Mutations in an antibody Fv modelled against a DUF2147 domain-containing protein

Target, a DUF2147 domain-containing protein from a Lentisphaerota bacterium (possibly a single domain): MMVLLAVAFGALPVWAGPKWKNLGDFTADGQAKEIAVGREISEIAIDVKEGSVIINTLWVREGAAKTEYTVGKRMNKGDATHFIKLGGKRMVTGFRISDGARGRYRVSVK

Starting Fv, numbered sequentially along each chain: VH: EVQLQQSGTVLARPGTSVKMSCKASGYTFTIDITHWVKQRPGQGLEWIGSIVASFGLINYKQKFKGKAKLTAVTSASTAYMEVNSLTNEDSAVYYCTRGWEFGGMEYWGQGTLVTVSA VL: DIQMTQTTSSLSASLGDRVTIGCRASQDIKGELNWYQQKPDGAVRLLIYYNSKLHSGVPSRFSGSGSGTHFSLTISNLEQEDIGTYFCHQDPSTSWTFGSGTKLEIK

Here is the predicted structure of the unmutated complex.
């Protein structure tokens, strides 16, 4: 039995695209977050779960290769998801994230 | 306890090649990076390159492209480096290292001494 | 490539001293700086990663600080086992570069 509100909740696309993988929820306490990935991905999503979050920089590693993404953005609960597109599928080994403002955020990949 | 065991001392002639090994024990050969580092007598440390065996990701310092070849056998937890066209400048201690790429080179092997002489 | 400069090639100090070893990068490396110790027998270990994070099992008398292009390793209360050569190392891009090293001797 499907509730009518579930359909109106901005249902995800029904097509068989890649699914988002949740890499965890983090407190933006100003301590750098170092997240193991170990998979092929093409996109990163950052969602604020509580309060306000500042994301300064996100570093993406493909082994010894490292790419810097400057976000430089304050985000609040209820704001749109912030996406980082990698320009195709990349074998990402890990992230480092510099944050602040003490809110909580979720990092997901596809 | 994680240990990296490197192959023994090599005495080599100019123009030949050497292949050295680095076997990890107490540690799963995972997404961690294996680095190779060169140290000539009385000199500092020089990064050669790295391999993430599980994903086939290999990076070389520009000067070592075509000079060094990195490979690995994940099932044996062993990484290899081959150095070709040996000259006296290749005489050095070669270290292998393992670690999480944002956590630095956490574990170091004992080094392999390579001496190249006519 | 980013060049890492350790101007002081050797230091002598007494047991119990506070010692500071400097490292300078040719451009802003945004704290992507590690410190390594090489013992006289050749053994190398990681001390500090990401500028100031202490590696597991390293005594708290070791600390790292700095920003931008200037970085320091500080050893408080110097002990005999601290003899060795200290290397800074950066990893902000595809070319990993070590400093030339600072040899620490104890009187």
């Amino acid at each position: 039995m499907m509730v009518l509100l579930a359909v109106a909740f901005g249902a995800l696309p029904v097509w068989a695209g890649p699914k988002w993988k949740n890499l965890g929820d983090f407190t933006a306490d100003g301590q750098a977050k170092e997240i193991a990935v170990g998979r092929e991905i093409s996109e990163i999503a950052i969602d604020v779960k509580e309060g306000s979050v500042i994301i300064n920089t996100l570093w993406v590693r493909e082994g010894a290769a490292k790419t810097e993404y400057t976000v430089g953005k304050r985000m609040n609960k209820g704001d749109a998801t912030h996406f980082i597109k990698l320009g195709g599928k990349r074998m990402v080994t890990g992230f480092r994230i510099s944050d602040g403002a003490r809110g909580r955020y979720r990092v997901s990949v596809k | 306890e994680v240990q990296l065991q490197q192959s023994g001392t090599v005495l080599a002639r100019p123009g030949t090649s050497v292949k050295m090994s680095c076997k990890a024990s107490g540690y799963t050969f995972t997404i961690d990076i294996t680095h190779w580092v060169k140290q000539r007598p009385g000199q500092g440390l020089e990064w050669i390159g790295s391999i993430v065996a599980s994903f086939g990701l290999i990076n070389y310092k520009q000067k070592f492209k075509g000079k060094a070849k990195l490979t690995a056998v994940t099932s044996a937890s062993t990484a290899y480096m081959e150095v070709n066209s040996l000259t006296n400048e290749d005489s050095a201690v070669y270290y292998c290292t393992r670690g999480w790429e944002f956590g630095g080179m956490e574990y170091w092997g004992q080094g392999t001494l390579v001496t190249v002489s006519a | 490539d980013i060049q890492m400069t350790q101007t002081t090639s050797s230091l002598s100090a007494s047991l119990g001293d506070r010692v500071t070893i400097g490292c300078r990068a040719s451009q802003d490396i945004k704290g992507e700086l590690n410190w390594y110790q090489q013992k006289p027998d050749g053994a190398v270990r990681l001390l500090i990663y990401y500028n100031s994070k202490l590696h597991s099992g390293v005594p708290s008398r070791f600390s790292g600080s700095g920003s931008g292009t200037h970085f320091s390793l500080t050893i408080s209360n110097l002990e005999q086992e601290d003899i060795g050569t200290y290397f800074c190392h950066q990893d902000p891009s595809t070319s990993w570069t070590f400093g030339s090293g600072t040899k620490l001797e104890i009187k």

All structures and binding outcomes described here were predicted by computation, and none was measured.

Heavy-chain p.Leu57Ala was expected to weaken the complex greatly relative to the template (the best design so far, initially the starting Fv). In CDR-H2, Leu57 had rested against target Glu62 and Met91. The mutant could not be placed reliably on the target, perhaps because a methyl group was too short to replace this packing.

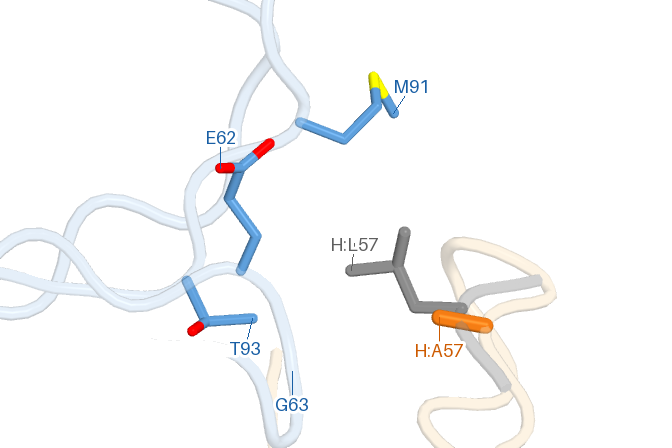
Heavy-chain p.Leu57Ala, with the old side chain in gray, the new one in orange, and target Glu62, Gly63, Met91 and Thr93 in blue. The close-ups each come from a single predicted structure, whose polar contacts are dashed; some don't hold up in repeat predictions, and the text doesn't count them.

With heavy-chain p.Leu57Pro in place, predicted binding was weaker than for the template. The binding mode was again uncertain. Proline restricts the backbone and, like alanine, probably lacked the reach of leucine toward target Glu62 and Met91.

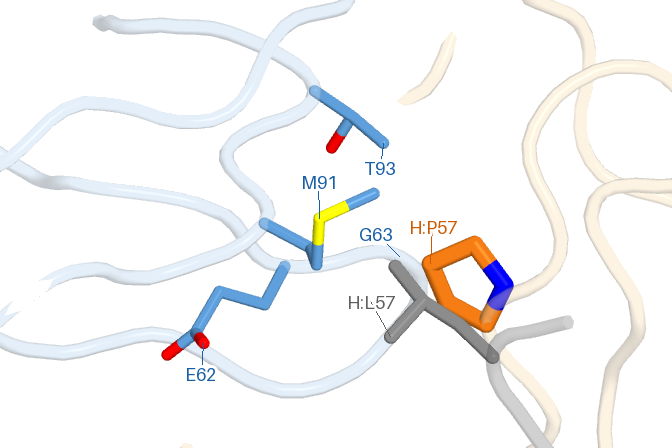
Heavy-chain p.Leu57Pro with target Glu62 and Met91.

The light-chain p.Asp91Phe change seemed to hurt predicted binding severely. This CDR-L3 aspartate had formed salt bridges with target Arg61 and Lys66, and its backbone had hydrogen-bonded to Lys66. No dependable model of the mutant complex emerged, plausibly because a bulky, neutral ring could not balance those positive charges.

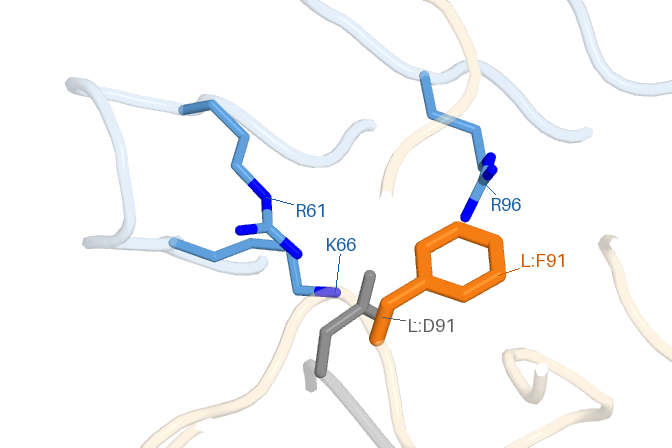
Light-chain p.Asp91Phe, overlaid on the template pose, with target Arg61, Lys66 and Arg96.

Light-chain p.Pro92Arg was expected to leave the strength of the complex about unchanged. The CDR-L3 proline had only grazed target Lys66, whereas arginine lay against target Trp59 and paired with Glu68. Losses in the heavy chain may have offset these gains: Trp100 left target Glu34, Glu101 lost its hydrogen bond to target Gly94, and Phe102 left target Arg61. The mutation was not kept.

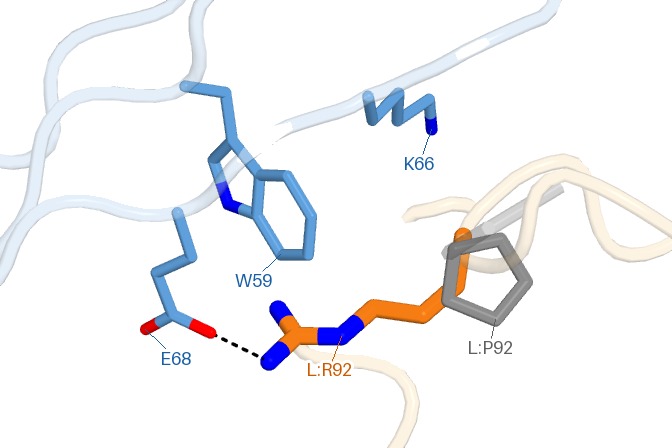
Light-chain p.Pro92Arg with target Trp59, Lys66 and Glu68.

With heavy-chain p.Phe102Glu in place, modelled binding was far weaker than for the template. The CDR-H3 ring had nestled among target Glu34, Trp59, Arg61, Gly94, Phe95 and Arg96. The mutant's position was unresolved, but a carboxylate would supply little of that packing and would be costly to remove from water.

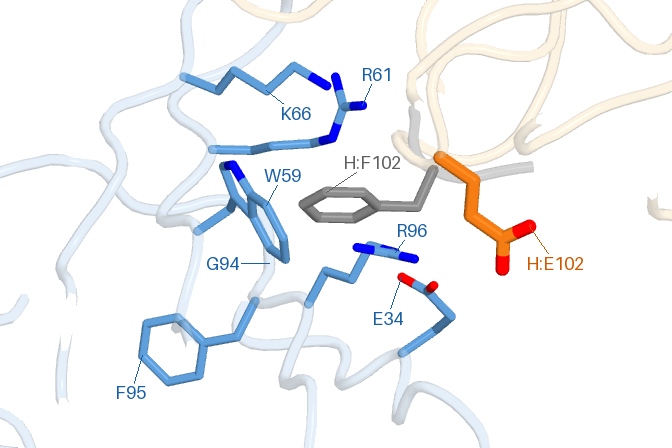
Heavy-chain p.Phe102Glu with target Glu34, Trp59, Arg61 and Arg96.

The heavy-chain p.Asn59Leu change appeared to do great harm to computed binding. In CDR-H2, Asn59 had packed against target Ala64 and hydrogen-bonded to its backbone. Leucine is similar in size but lacks the amide for this bond, which may explain why no reliable arrangement was found.

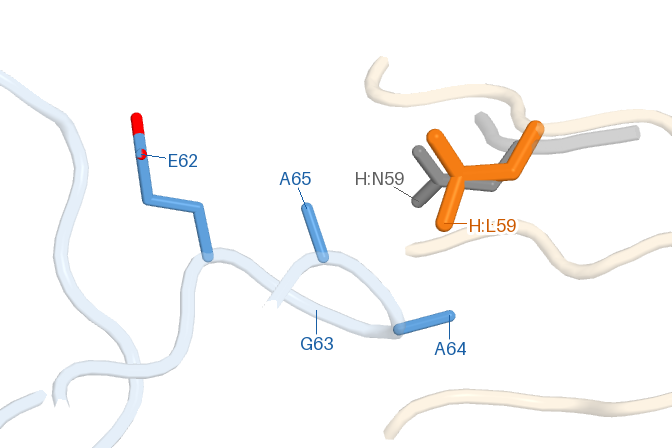
Heavy-chain p.Asn59Leu, overlaid on the template pose, with target Gly63, Ala64 and Ala65.

Light-chain p.Thr94Ser was expected to leave binding essentially unchanged. The CDR-L3 threonine had touched target Ala65, while serine made no lasting contact, and light-chain Trp96 lost its hydrogen bond to the target Ala64 backbone. These interactions apparently contributed little in this setting. The template retained threonine.

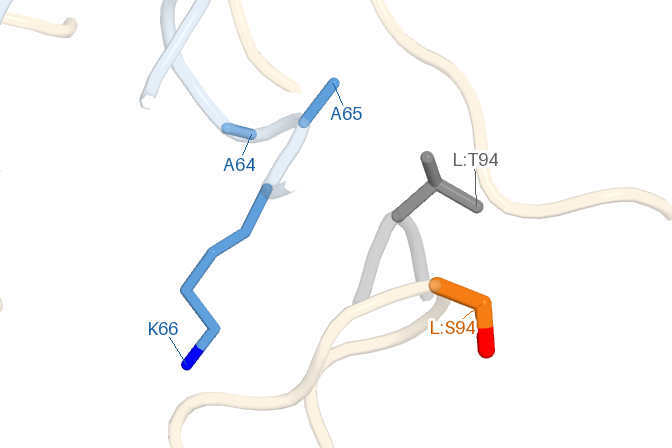
Light-chain p.Thr94Ser with target Ala64, Ala65 and Lys66.

With heavy-chain p.Glu101Met in place, predicted binding was stronger, and this mutant became the template. The CDR-H3 glutamate had contacted target Arg61 and hydrogen-bonded to Thr93 and the Gly94 backbone. Methionine instead lay across target Ile35, Ala36, Thr93 and Gly94, and hydrogen-bonded to Arg61 through its own backbone. A flexible nonpolar side chain probably suited this uncharged patch of strands better than a carboxylate did. Light-chain Tyr50 also gained hydrogen bonds to target Glu34 and Arg96, while the losses included the bond from the heavy-chain Phe102 backbone to target Arg96.

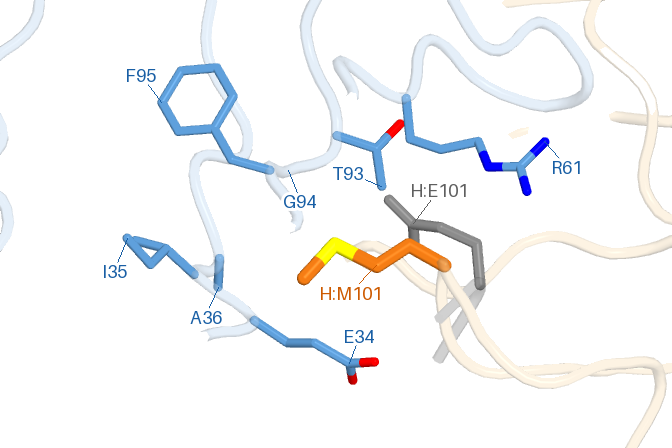
Heavy-chain p.Glu101Met with target Ile35, Ala36, Arg61, Thr93 and Gly94.

The heavy-chain p.Phe102Tyr change seemed to hurt modelled binding. Of the broad target pocket around phenylalanine, which now included Lys66, tyrosine contacted only Glu34. Neighbouring heavy-chain Met101 also parted from target Thr93. The added hydroxyl may have prevented the ring from seating.

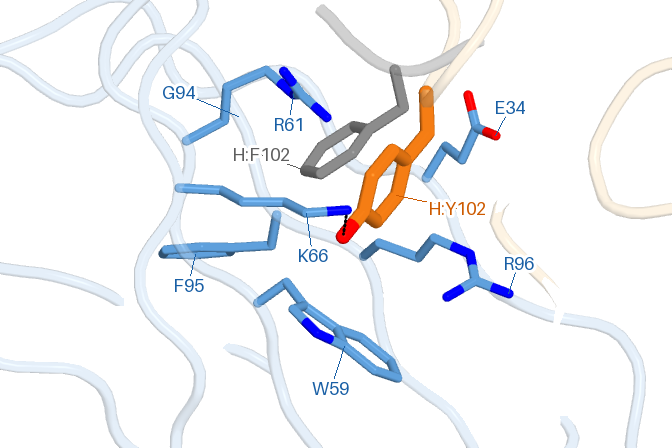
Heavy-chain p.Phe102Tyr with target Glu34, Trp59, Lys66 and Phe95.

Heavy-chain p.Leu57Phe was expected to weaken the complex. Both side chains lay against target Glu62 and Gly63, so the local contacts did not explain the result. Farther away, light-chain Glu32 lost a hydrogen bond to target Trp59.

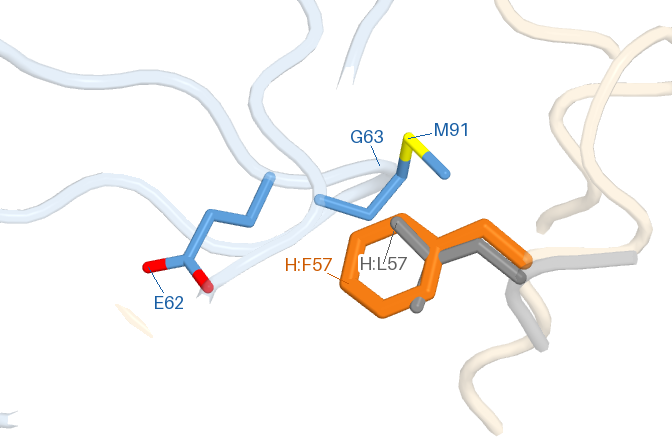
Heavy-chain p.Leu57Phe with target Glu62, Gly63 and Met91.

With heavy-chain p.Ile31Thr in place, computed binding was weaker than for the template. The CDR-H1 isoleucine had covered target Ala36 and Thr93, but threonine only brushed Thr93. Being smaller and more polar, it probably left part of the patch shared with heavy-chain Met101 exposed.

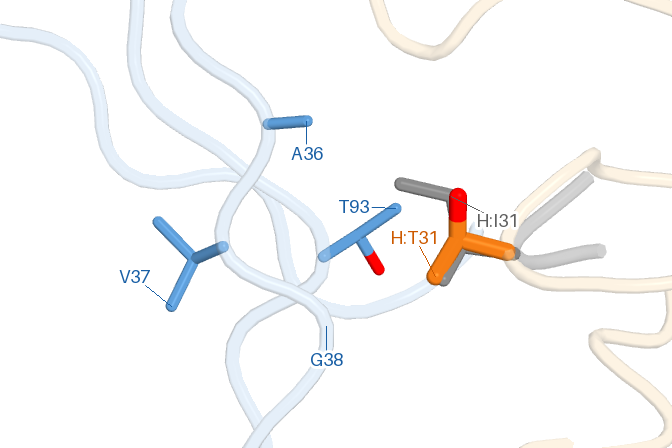
Heavy-chain p.Ile31Thr with target Ala36, Gly38 and Thr93.

The heavy-chain p.Phe102Ile change appeared to impair predicted binding. Isoleucine kept only a marginal contact with target Glu34, and heavy-chain Met101 lost its hold on target Arg61 and Thr93. New packing by heavy-chain Ile31, Val52 and Phe55 did not compensate. Hydrophobicity alone thus seemed insufficient in a pocket that suited a flat, unsubstituted ring.

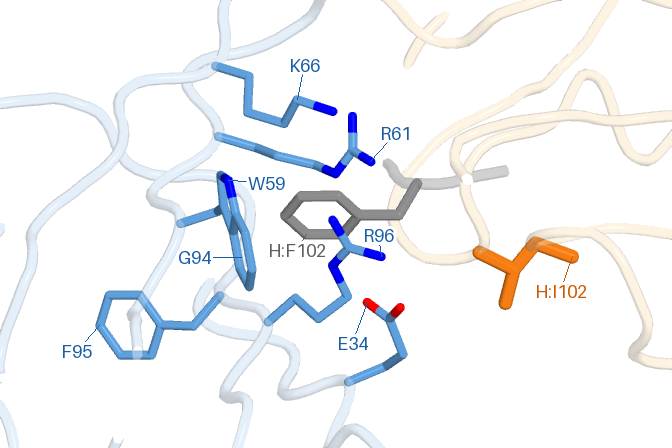
Heavy-chain p.Phe102Ile with target Glu34, Trp59, Arg61 and Arg96.

Heavy-chain p.Ser50Phe was expected to weaken the complex considerably. The CDR-H2 serine had scarcely reached target Ala64. Phenylalanine packed against target Gly63 and Ala64, but heavy-chain Ile31, Ile33 and Leu57 separated from target Thr93, Gly63 and Glu62, respectively. The ring may have acted as a wedge against the target loop.

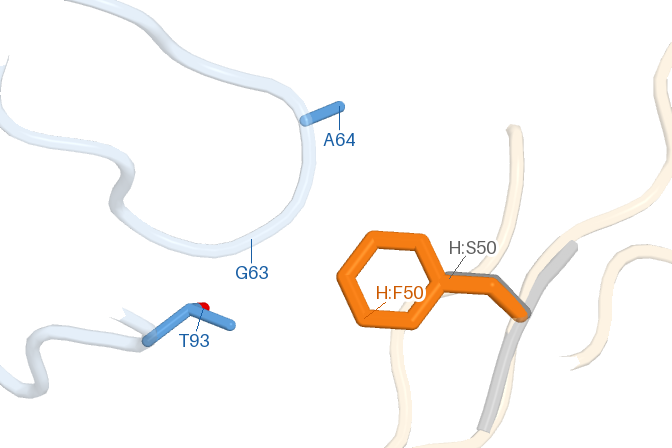
Heavy-chain p.Ser50Phe, with the template overlaid on the mutant pose, and target Gly63, Ala64 and Thr93.

With heavy-chain p.Gly103Arg in place, predicted binding was stronger than for the template, and the mutation was carried forward alongside Met101. Glycine had made no persistent contact from CDR-H3, whereas arginine formed a salt bridge with target Glu34. Heavy-chain Phe102 gave up its contact with that glutamate, and light-chain Glu32 exchanged a hydrogen bond to target Trp59 for a salt bridge with Arg96. The benefit plausibly came from placing a long, positive side chain at an unused position within reach of an acid.

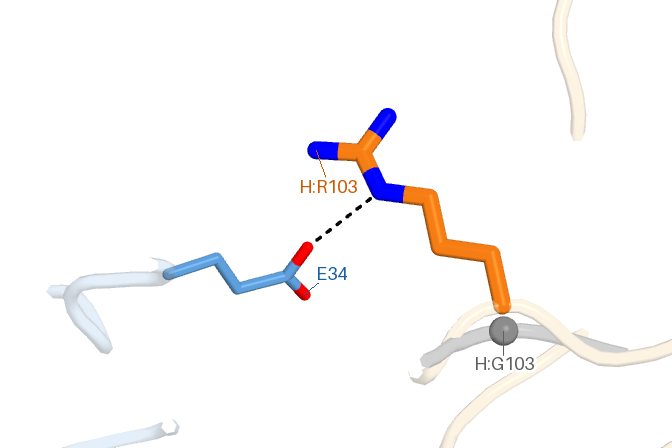
Heavy-chain p.Gly103Arg with target Glu34.

The light-chain p.Asp91Pro change seemed to hurt computed binding. The salt bridges to target Arg61 and Lys66 and the backbone hydrogen bond gave way to glancing contacts, and light-chain Glu32 no longer paired with target Arg96. As with phenylalanine, the missing negative charge was a likely cause.

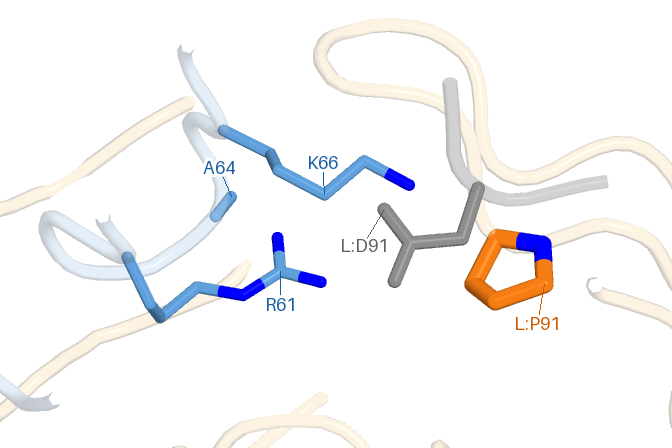
Light-chain p.Asp91Pro with target Arg61, Ala64 and Lys66.

Light-chain p.Pro92Lys was expected to strengthen the complex and was added to the template. Where proline had skimmed target Lys66, lysine rested on target Trp59, whose aromatic ring can accommodate a long cationic side chain. Light-chain Lys30 and Glu32 also closed onto Trp59, and light-chain Thr94 reached target Ala64, although light-chain Tyr50 lost its hydrogen bond to target Glu34. Arginine had reached Trp59 without net benefit, so the surrounding adjustments may have mattered, but it had been tried on an earlier template and was not directly comparable.

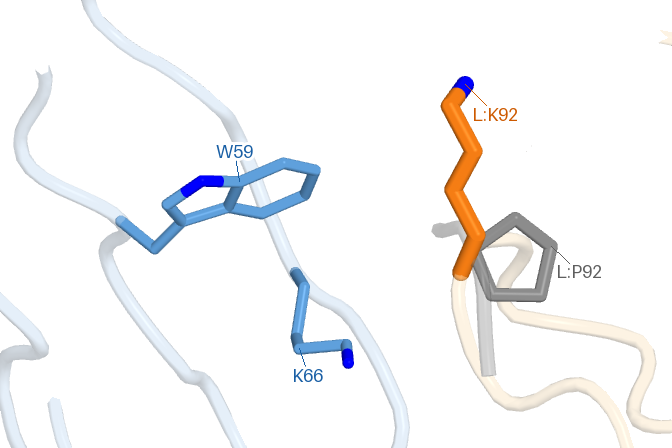
Light-chain p.Pro92Lys with target Trp59 and Lys66.

With light-chain p.Asp91Thr in place, modelled binding was much weaker than for the template. Threonine hardly engaged target Arg61 and Lys66, the aspartate's partners. Despite some gains elsewhere, heavy-chain Phe102 lost its packing against target Trp59 and Lys66, as did heavy-chain Arg103 against target Glu34. A neutral hydroxyl apparently could not stand in for the carboxylate.

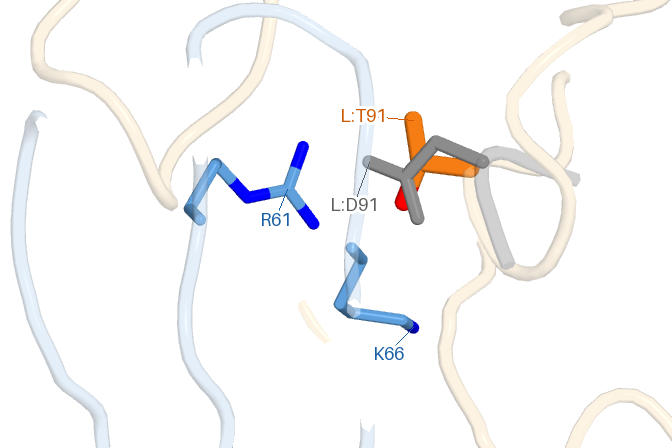
Light-chain p.Asp91Thr with target Arg61 and Lys66.

The heavy-chain p.Ile33Trp change appeared to damage predicted binding badly. The CDR-H1 isoleucine had lightly touched target Arg61 and Gly63. Tryptophan packed against both, but light-chain Glu32 lost its salt bridge with target Arg96, and light-chain Lys92 left target Trp59. As at heavy-chain position 50, bulk beside target Gly63 may have displaced more useful interactions.

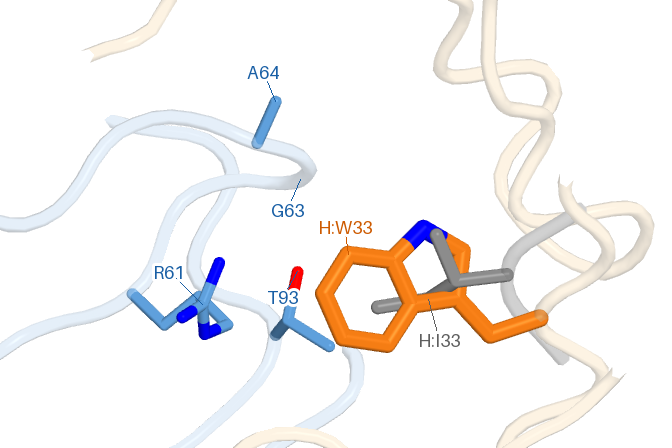
Heavy-chain p.Ile33Trp with target Arg61, Gly63 and Ala64.

The best design overall combined heavy-chain p.Glu101Met and p.Gly103Arg with light-chain p.Pro92Lys. It was predicted to bind far better than the starting Fv, and its interface was modelled with confidence.

Final Fv: VH: EVQLQQSGTVLARPGTSVKMSCKASGYTFTIDITHWVKQRPGQGLEWIGSIVASFGLINYKQKFKGKAKLTAVTSASTAYMEVNSLTNEDSAVYYCTRGWMFRGMEYWGQGTLVTVSA VL: DIQMTQTTSSLSASLGDRVTIGCRASQDIKGELNWYQQKPDGAVRLLIYYNSKLHSGVPSRFSGSGSGTHFSLTISNLEQEDIGTYFCHQDKSTSWTFGSGTKLEIK

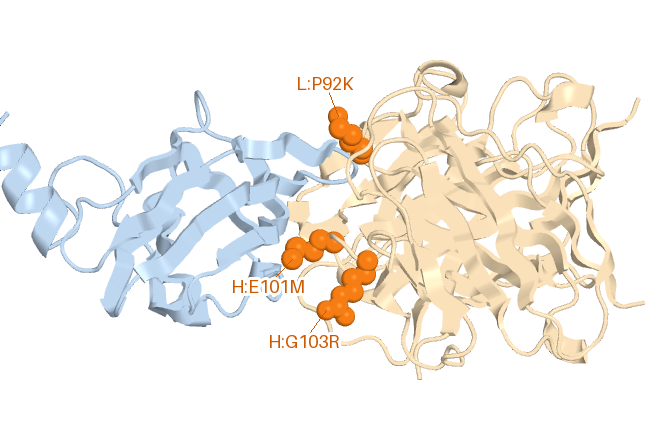
The final complex, with the target in pale blue, the Fv in pale orange and the side chains that differ from the start as orange spheres.

Taken together, the predictions favored an interface built around CDR-H3, with a flexible nonpolar side chain at heavy-chain 101 over target Ala36, Thr93 and Gly94, phenylalanine at heavy-chain 102 among target Trp59, Arg61 and Arg96, and arginine at heavy-chain 103 opposite target Glu34. In the light chain, they favored aspartate at 91 against target Arg61 and Lys66, and lysine at 92 on target Trp59, with light-chain Lys30 and Glu32 supplying further salt bridges. The preferred heavy-chain supports were the aliphatic Ile31 and Leu57, and the Asn59 amide bonded to the target Ala64 backbone. The predictions disfavored removing the charge at light-chain 91, replacing or hydroxylating the ring at heavy-chain 102, and placing large aromatic residues at heavy-chain 33 or 50, where added contact with the target loop came with losses elsewhere.